# A minibinder against a RidA family protein

The target was a RidA family protein from Bacteroidota.

Target sequence: MTRIGVWVCFVLFLFTTSACNNNNDRKEYSDQKSTGAKHKWHWDNEHRQNEDAGYAQVVKVGNMLYISGIPTEDLSPKGIDQVYRALGKCLMANGASFADVVKETLYTTDIETMKKYNDVRKKFYKGDFPAATWVQISRLYEPDCKLEVELIAQLTDGK

Starting binder sequence: PIPFEDLSEETKRRFYAALMREEGLEPIDGNPLDDFDEDDAAFLKQMYGLMSDETIERLAAQIQ

Predicted starting complex, target first:
């Protein structure tokens, strides 16, 4: 399978944002809200994610990054490595690294295999591990996928 | 720095490998060049546009 096809994610809605005049906003409120504005990042072919599937790969709000899950069908060390390298690219494109990750959520159809190969994942954190949740589930969006990992990261000042 | 469009394909591949090594994103069982495909080229183009001139020049020196 080519890497182009592996980033399929679950999508419920196509989002259209209407610019609405909101008279409830105060000037002080607006200043605070401008620091929390959403910034979105997609892989190069934004059409597939944004328009066809209806999600962003990364959403930045203030100094926080919310990273959509990266899935794989391959639970070998190589497949796990590929997931985390893709997550690393999402982080890097948005000014972050694995040192900035504060929360990891891992979904898998085979938790025992993920526990066996935990060292593949641990290497990316270089000993600075995030809060983490790992769960076994019956099925991911694509039936052949066996792992999906999402991250939340916090940028430090000076980024 | 040279505009991305003016880089040779070989220079792009070497730049990608240097970037992956610096960021600790090398493949577990291979050379970063073994993974280089159209998706990686597109990602590299994005990163090249985001990096400072200083970072580009530092990485370029590593591939000499």

All structures here were modeled, and every effect on binding is a prediction drawn from them, not a measurement.

## Round 1: P32A

The P32A variant was predicted to bind better and became the template. Neither proline nor alanine at this loop position touched the target steadily. Binder Asp35 lost a salt bridge to target Arg85, and binder Asp37 and Asp40 lost theirs to target Arg3, so the contacts did not explain the gain.

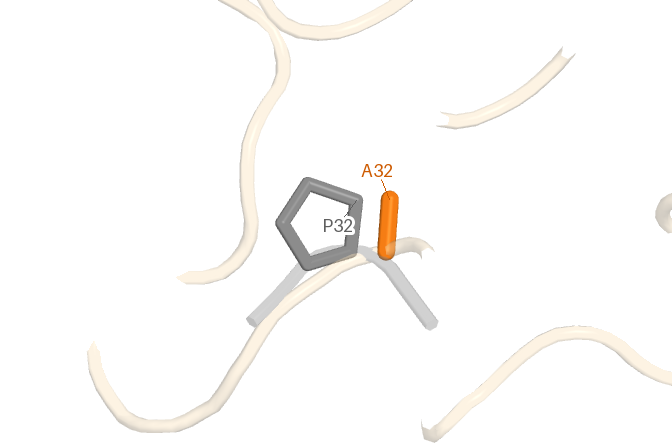
P32A, with the old side chain gray and the new one orange; target residues, blue in close-ups, are too distant to appear. These views use one predicted model apiece and draw its polar contacts as dashes; the text follows the consensus of the predictions, so the two can differ.

## Round 2: L19Y/L25D

The binder was changed by L19Y/L25D, and severe impairment of binding was predicted. In the template, Leu19 of helix 1 rested on target Met92, while loop residue Leu25 lay against target Arg85, Gly88, Lys89 and Phe124. The variant had no reliable placement. Added bulk at 19 or charge at 25 could have disrupted the packing, but their effects were inseparable.

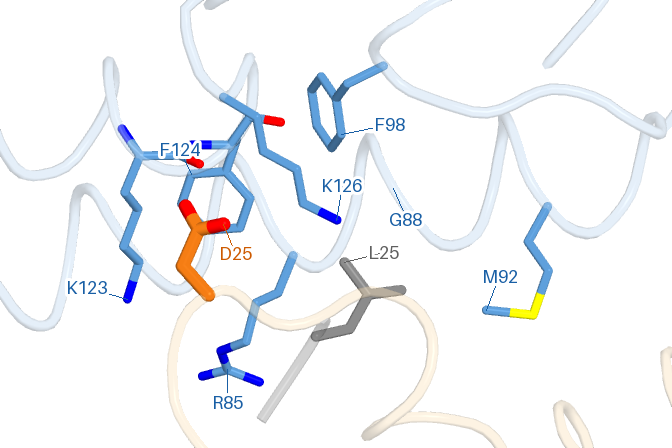
L25D overlaid on the earlier pose, near target Arg85, Gly88 and Phe124.

## Round 3: E23M

With E23M applied, computed binding stayed about flat, and the template was kept. Methionine at this helix 1 position leaned on target Met92 just as glutamate had. A flexible, nonpolar replacement apparently offered no advantage.

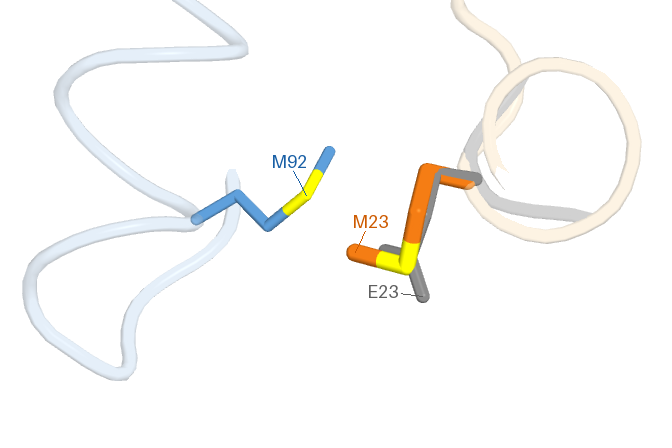
E23M beside target Met92, with the old binder overlaid on the new pose.

## Round 4: E23L

The E23L variant was predicted to bind far worse. Leucine still touched target Met92, but the binder shifted and its Leu19 lost that contact. New contacts from binder Ile28 and Asp29 to target Lys78, and from binder Phe43 to target Ala93, did not compensate. Since methionine had been tolerated, leucine's shape was a likelier cause than the lost charge.

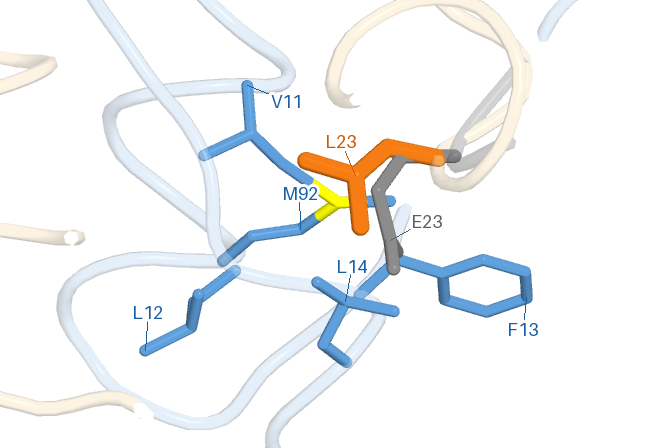
E23L near target Met92 and Val11 to Leu14, with the old binder overlaid on the new pose.

## Round 5: L50W

The substitution L50W brought a predicted impairment of binding. Leu50, in helix 2, had only grazed target Ala93. Tryptophan packed against it, but the pose moved, and binder Ile28 met target Lys78. The large ring may have gained its contact at the expense of the overall fit.

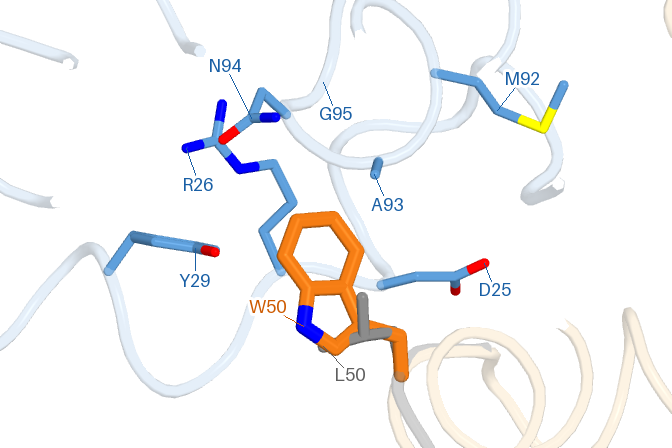
L50W near target Met92 and Ala93, with the old binder overlaid on the new pose.

## Round 6: Q46K

When Q46K was applied, predicted binding held about level, and the template stood. Lysine in helix 2 lay against target Trp41 as glutamine had, plausibly because both offer methylene groups to the ring. Binder Asp37 and Asp40 regained their salt bridges to target Arg3 without net benefit.

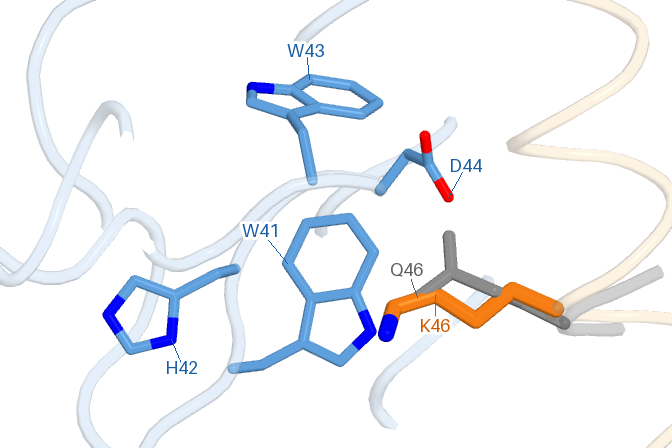
Q46K beside target Trp41, His42, Trp43 and Asp44.

## Round 7: L25H

The L25H variant was expected to bind far worse. Leucine's contacts with target Arg85, Gly88, Lys89 and Phe124 gave way to a model with no dependable pose. Glycine leaves room on a helix surface, here bordered by an aromatic ring and the hydrocarbon stems of two basic residues. A polar imidazole probably suited that space poorly.

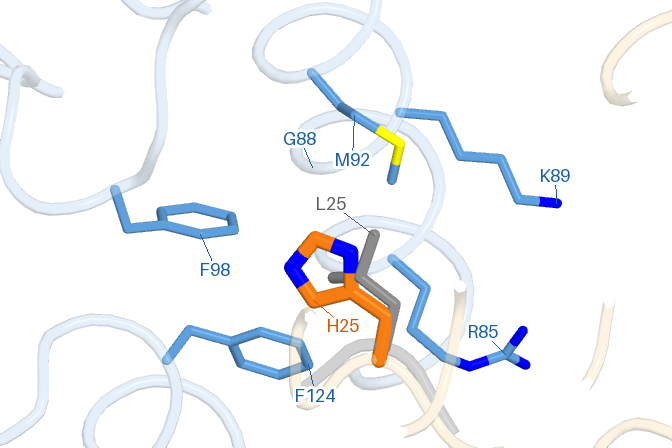
L25H overlaid on the earlier pose, near target Arg85, Gly88, Lys89 and Phe124.

## Round 8: E23H

The binder received E23H, and the computed result was enhanced binding. This variant became the template. Histidine touched target Met92, as had glutamate, methionine and leucine, so the contact alone did not account for the gain. Its flat ring may have fitted better against the sulfur-containing side chain.

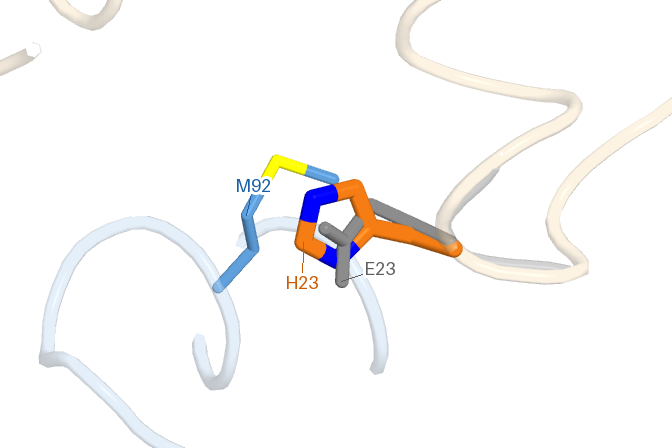
E23H beside target Met92, with the old binder overlaid on the new pose.

## Round 9: L25Y

With L25Y, predicted binding went down. Tyrosine kept leucine's contacts with target Arg85, Gly88 and Phe124, left Lys89, and reached Met92 and Phe98. Binder Gln46 gained a hydrogen bond to target Trp41, while binder Ile28 lost touch with target Val120. Tyrosine's larger nonpolar surface may explain why it held a pose where histidine had not, although compact leucine seemed the better fit.

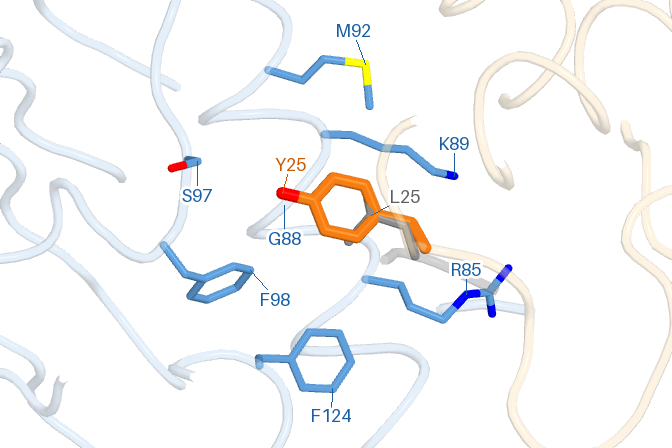
L25Y among target Arg85, Gly88, Met92, Phe98 and Phe124.

## Round 10: F43Q

The F43Q variant bound far worse in the prediction. From helix 2, Phe43 had packed against target Trp41, Trp43, Lys89 and Met92. Glutamine offered only a hydrogen bond to the Lys89 backbone. Binder Tyr16, Ile28 and Gln46 also lost contacts, despite new salt bridges from binder Asp35 to target Arg85 and Lys89. The phenyl ring appeared to be a hydrophobic anchor that polar interactions could not replace.

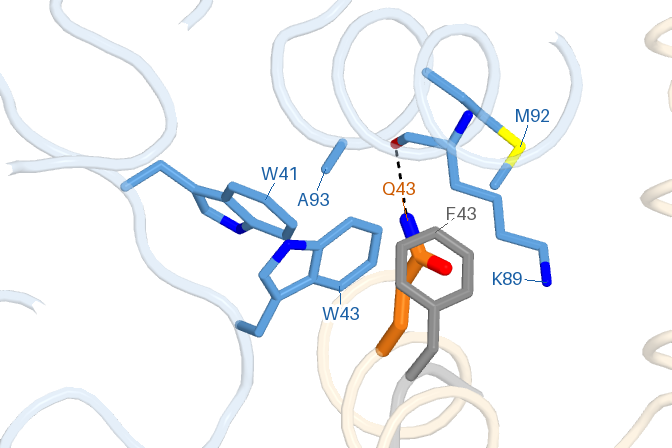
F43Q among target Trp41, Trp43, Lys89 and Met92.

## Round 11: I28P

The change I28P was followed by a large predicted impairment. In the binder's loop, Ile28 had contacted target Lys78, Asp81 and Val120 and made a backbone hydrogen bond to Asp81. Proline merely touched Asp81. Its ring removes the amide hydrogen and restricts the backbone, which probably explained the missing bond and reduced packing.

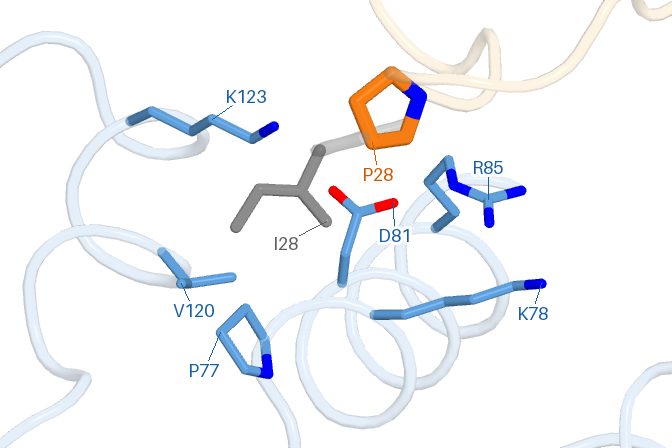
I28P near target Lys78, Asp81 and Val120.

## Round 12: L33E/A60L

When L33E/A60L was applied, computed binding went up, and the pair entered the template. Neither position 33, in the loop, nor position 60, in helix 3, contacted the target steadily before or after. Binder Gln46 gained a hydrogen bond to target Trp41, but that bond had also appeared with L25Y. The benefit may have been indirect and could not be assigned to either substitution.

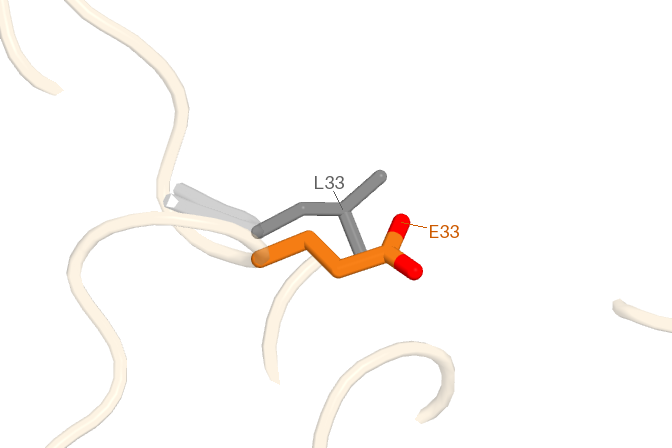
L33E, with no target residue close enough to draw.

## Round 13: I28E/M47Q

The I28E/M47Q variant was predicted to bind far worse. Glutamate at 28 gave up isoleucine's packing and backbone bond with target Asp81, and brought a negative charge close to that acid while pairing with target Lys123. Gln47, in helix 2, retained methionine's contacts with target Met92 and Ala93. The pose shifted, drawing binder Leu25 off target Arg85 and Phe124. Charge repulsion was a plausible cause, though neither substitution was tested alone.

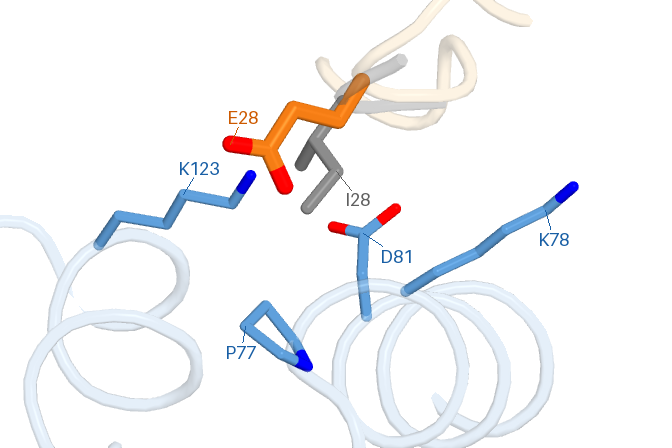
I28E near target Asp81 and Lys123.

## Round 14: E10A

The binder was changed by E10A, with no net effect on predicted binding, and the template remained. Neither side chain at this helix 1 position made a lasting target contact, consistent with a tolerant site outside the interface.

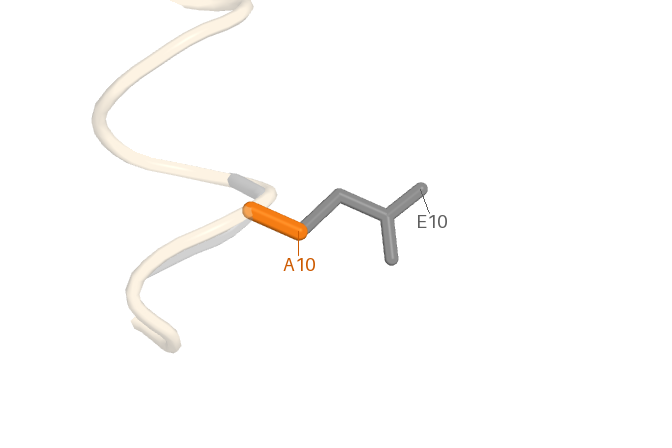
E10A, with the old binder overlaid on the new pose and no target residue in range.

## Round 15: L19E

With L19E, computed binding fell steeply. Leucine had packed on target Met92, whereas the glutamate variant could not be placed with confidence. Methionine offers no charge to pair with a carboxylate, so this position probably needed a nonpolar side chain.

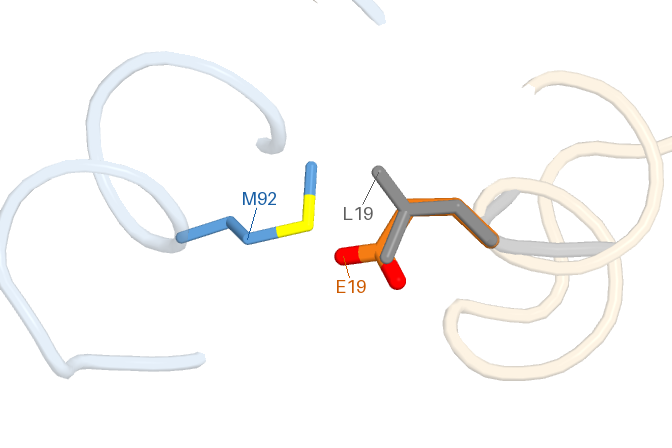
L19E overlaid on the earlier pose, beside target Met92.

## Round 16: Y16M

The Y16M variant was expected to bind worse. Tyr16, in helix 1, had hydrogen-bonded to target Lys89, while methionine made no steady contact. Binder Met20 moved against Lys89. Binder Leu25 traded packing on target Arg85 and Lys89 for contact with Met92 and a backbone bond to Arg85. The tyrosine's bond may have helped hold the neighboring residues in register.

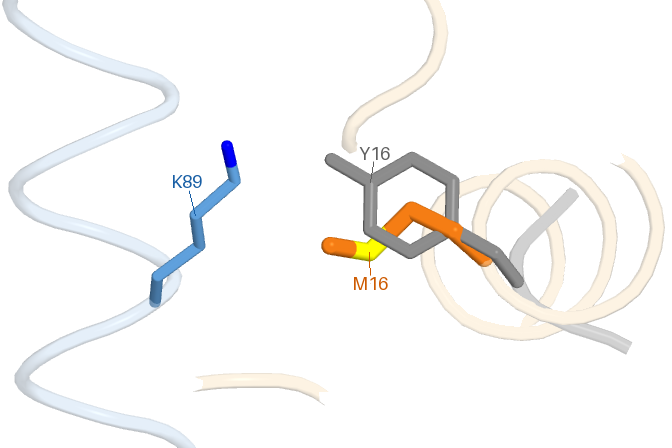
Y16M near target Lys89.

## Round 17: K12L

The substitution K12L produced no net change in predicted binding and was not retained. Neither residue at this helix 1 position engaged the target steadily. Binder Asp40 recovered its salt bridge to target Arg3, again without evident benefit.

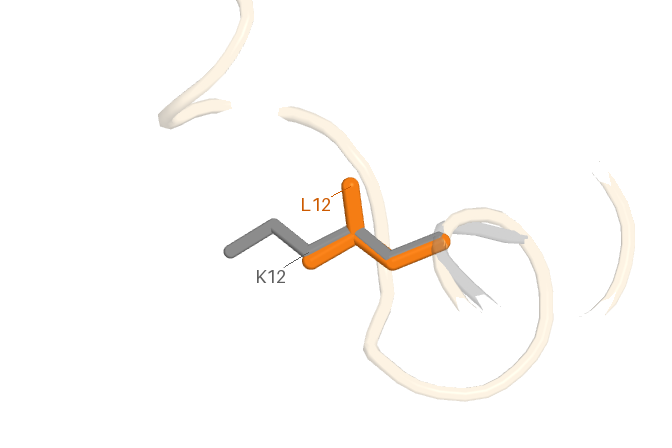
K12L, with the old binder overlaid on the new pose and no target residue in range.

## The resulting design

The best design was the template from round 12, carrying E23H/P32A/L33E/A60L. It was predicted to bind far better than the starting binder, with a confidently modeled interface.

Final binder sequence: PIPFEDLSEETKRRFYAALMREHGLEPIDGNAEDDFDEDDAAFLKQMYGLMSDETIERLLAQIQ

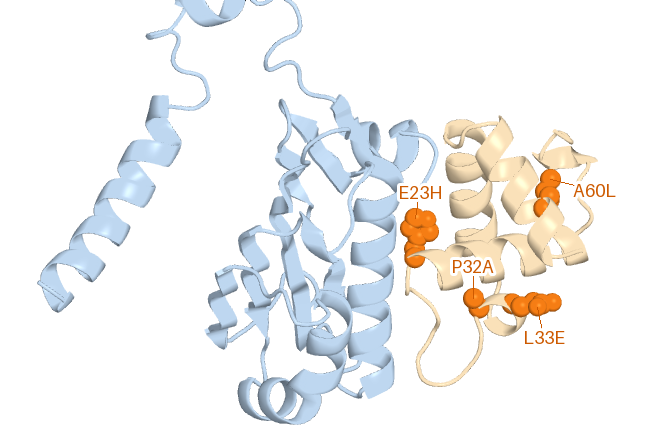
The final complex, with the target pale blue, the binder pale orange and the side chains that differ from the start shown as orange spheres.

## What the target wants from a binder

The predictions favored a largely nonpolar surface around target Met92, supplied by binder Leu19, Met20, Phe43 and Met47, with histidine the best residue tried at 23. They favored an aromatic ring at binder position 43, reaching target Trp41 and Trp43, and a compact aliphatic residue at 25, over target Gly88 and Phe124. At 28, they favored isoleucine, with its backbone free to bond to target Asp81.

Polar contacts completed the modeled interface. Binder Tyr16 and Asp40 engaged target Lys89, and binder Gln46 bonded to target Trp41 and the backbone of His42 and Trp43, although lysine had been tolerated at 46. Salt bridges to target Arg3 appeared dispensable.

The predictions argued against charge at binder position 19, leucine at 23, histidine or tyrosine at 25, proline and possibly an acid at 28, glutamine at 43, tryptophan at 50, and losing the hydrogen bond at 16. Changes outside the interface sometimes helped, but new contacts did not make up for disturbing its central packing.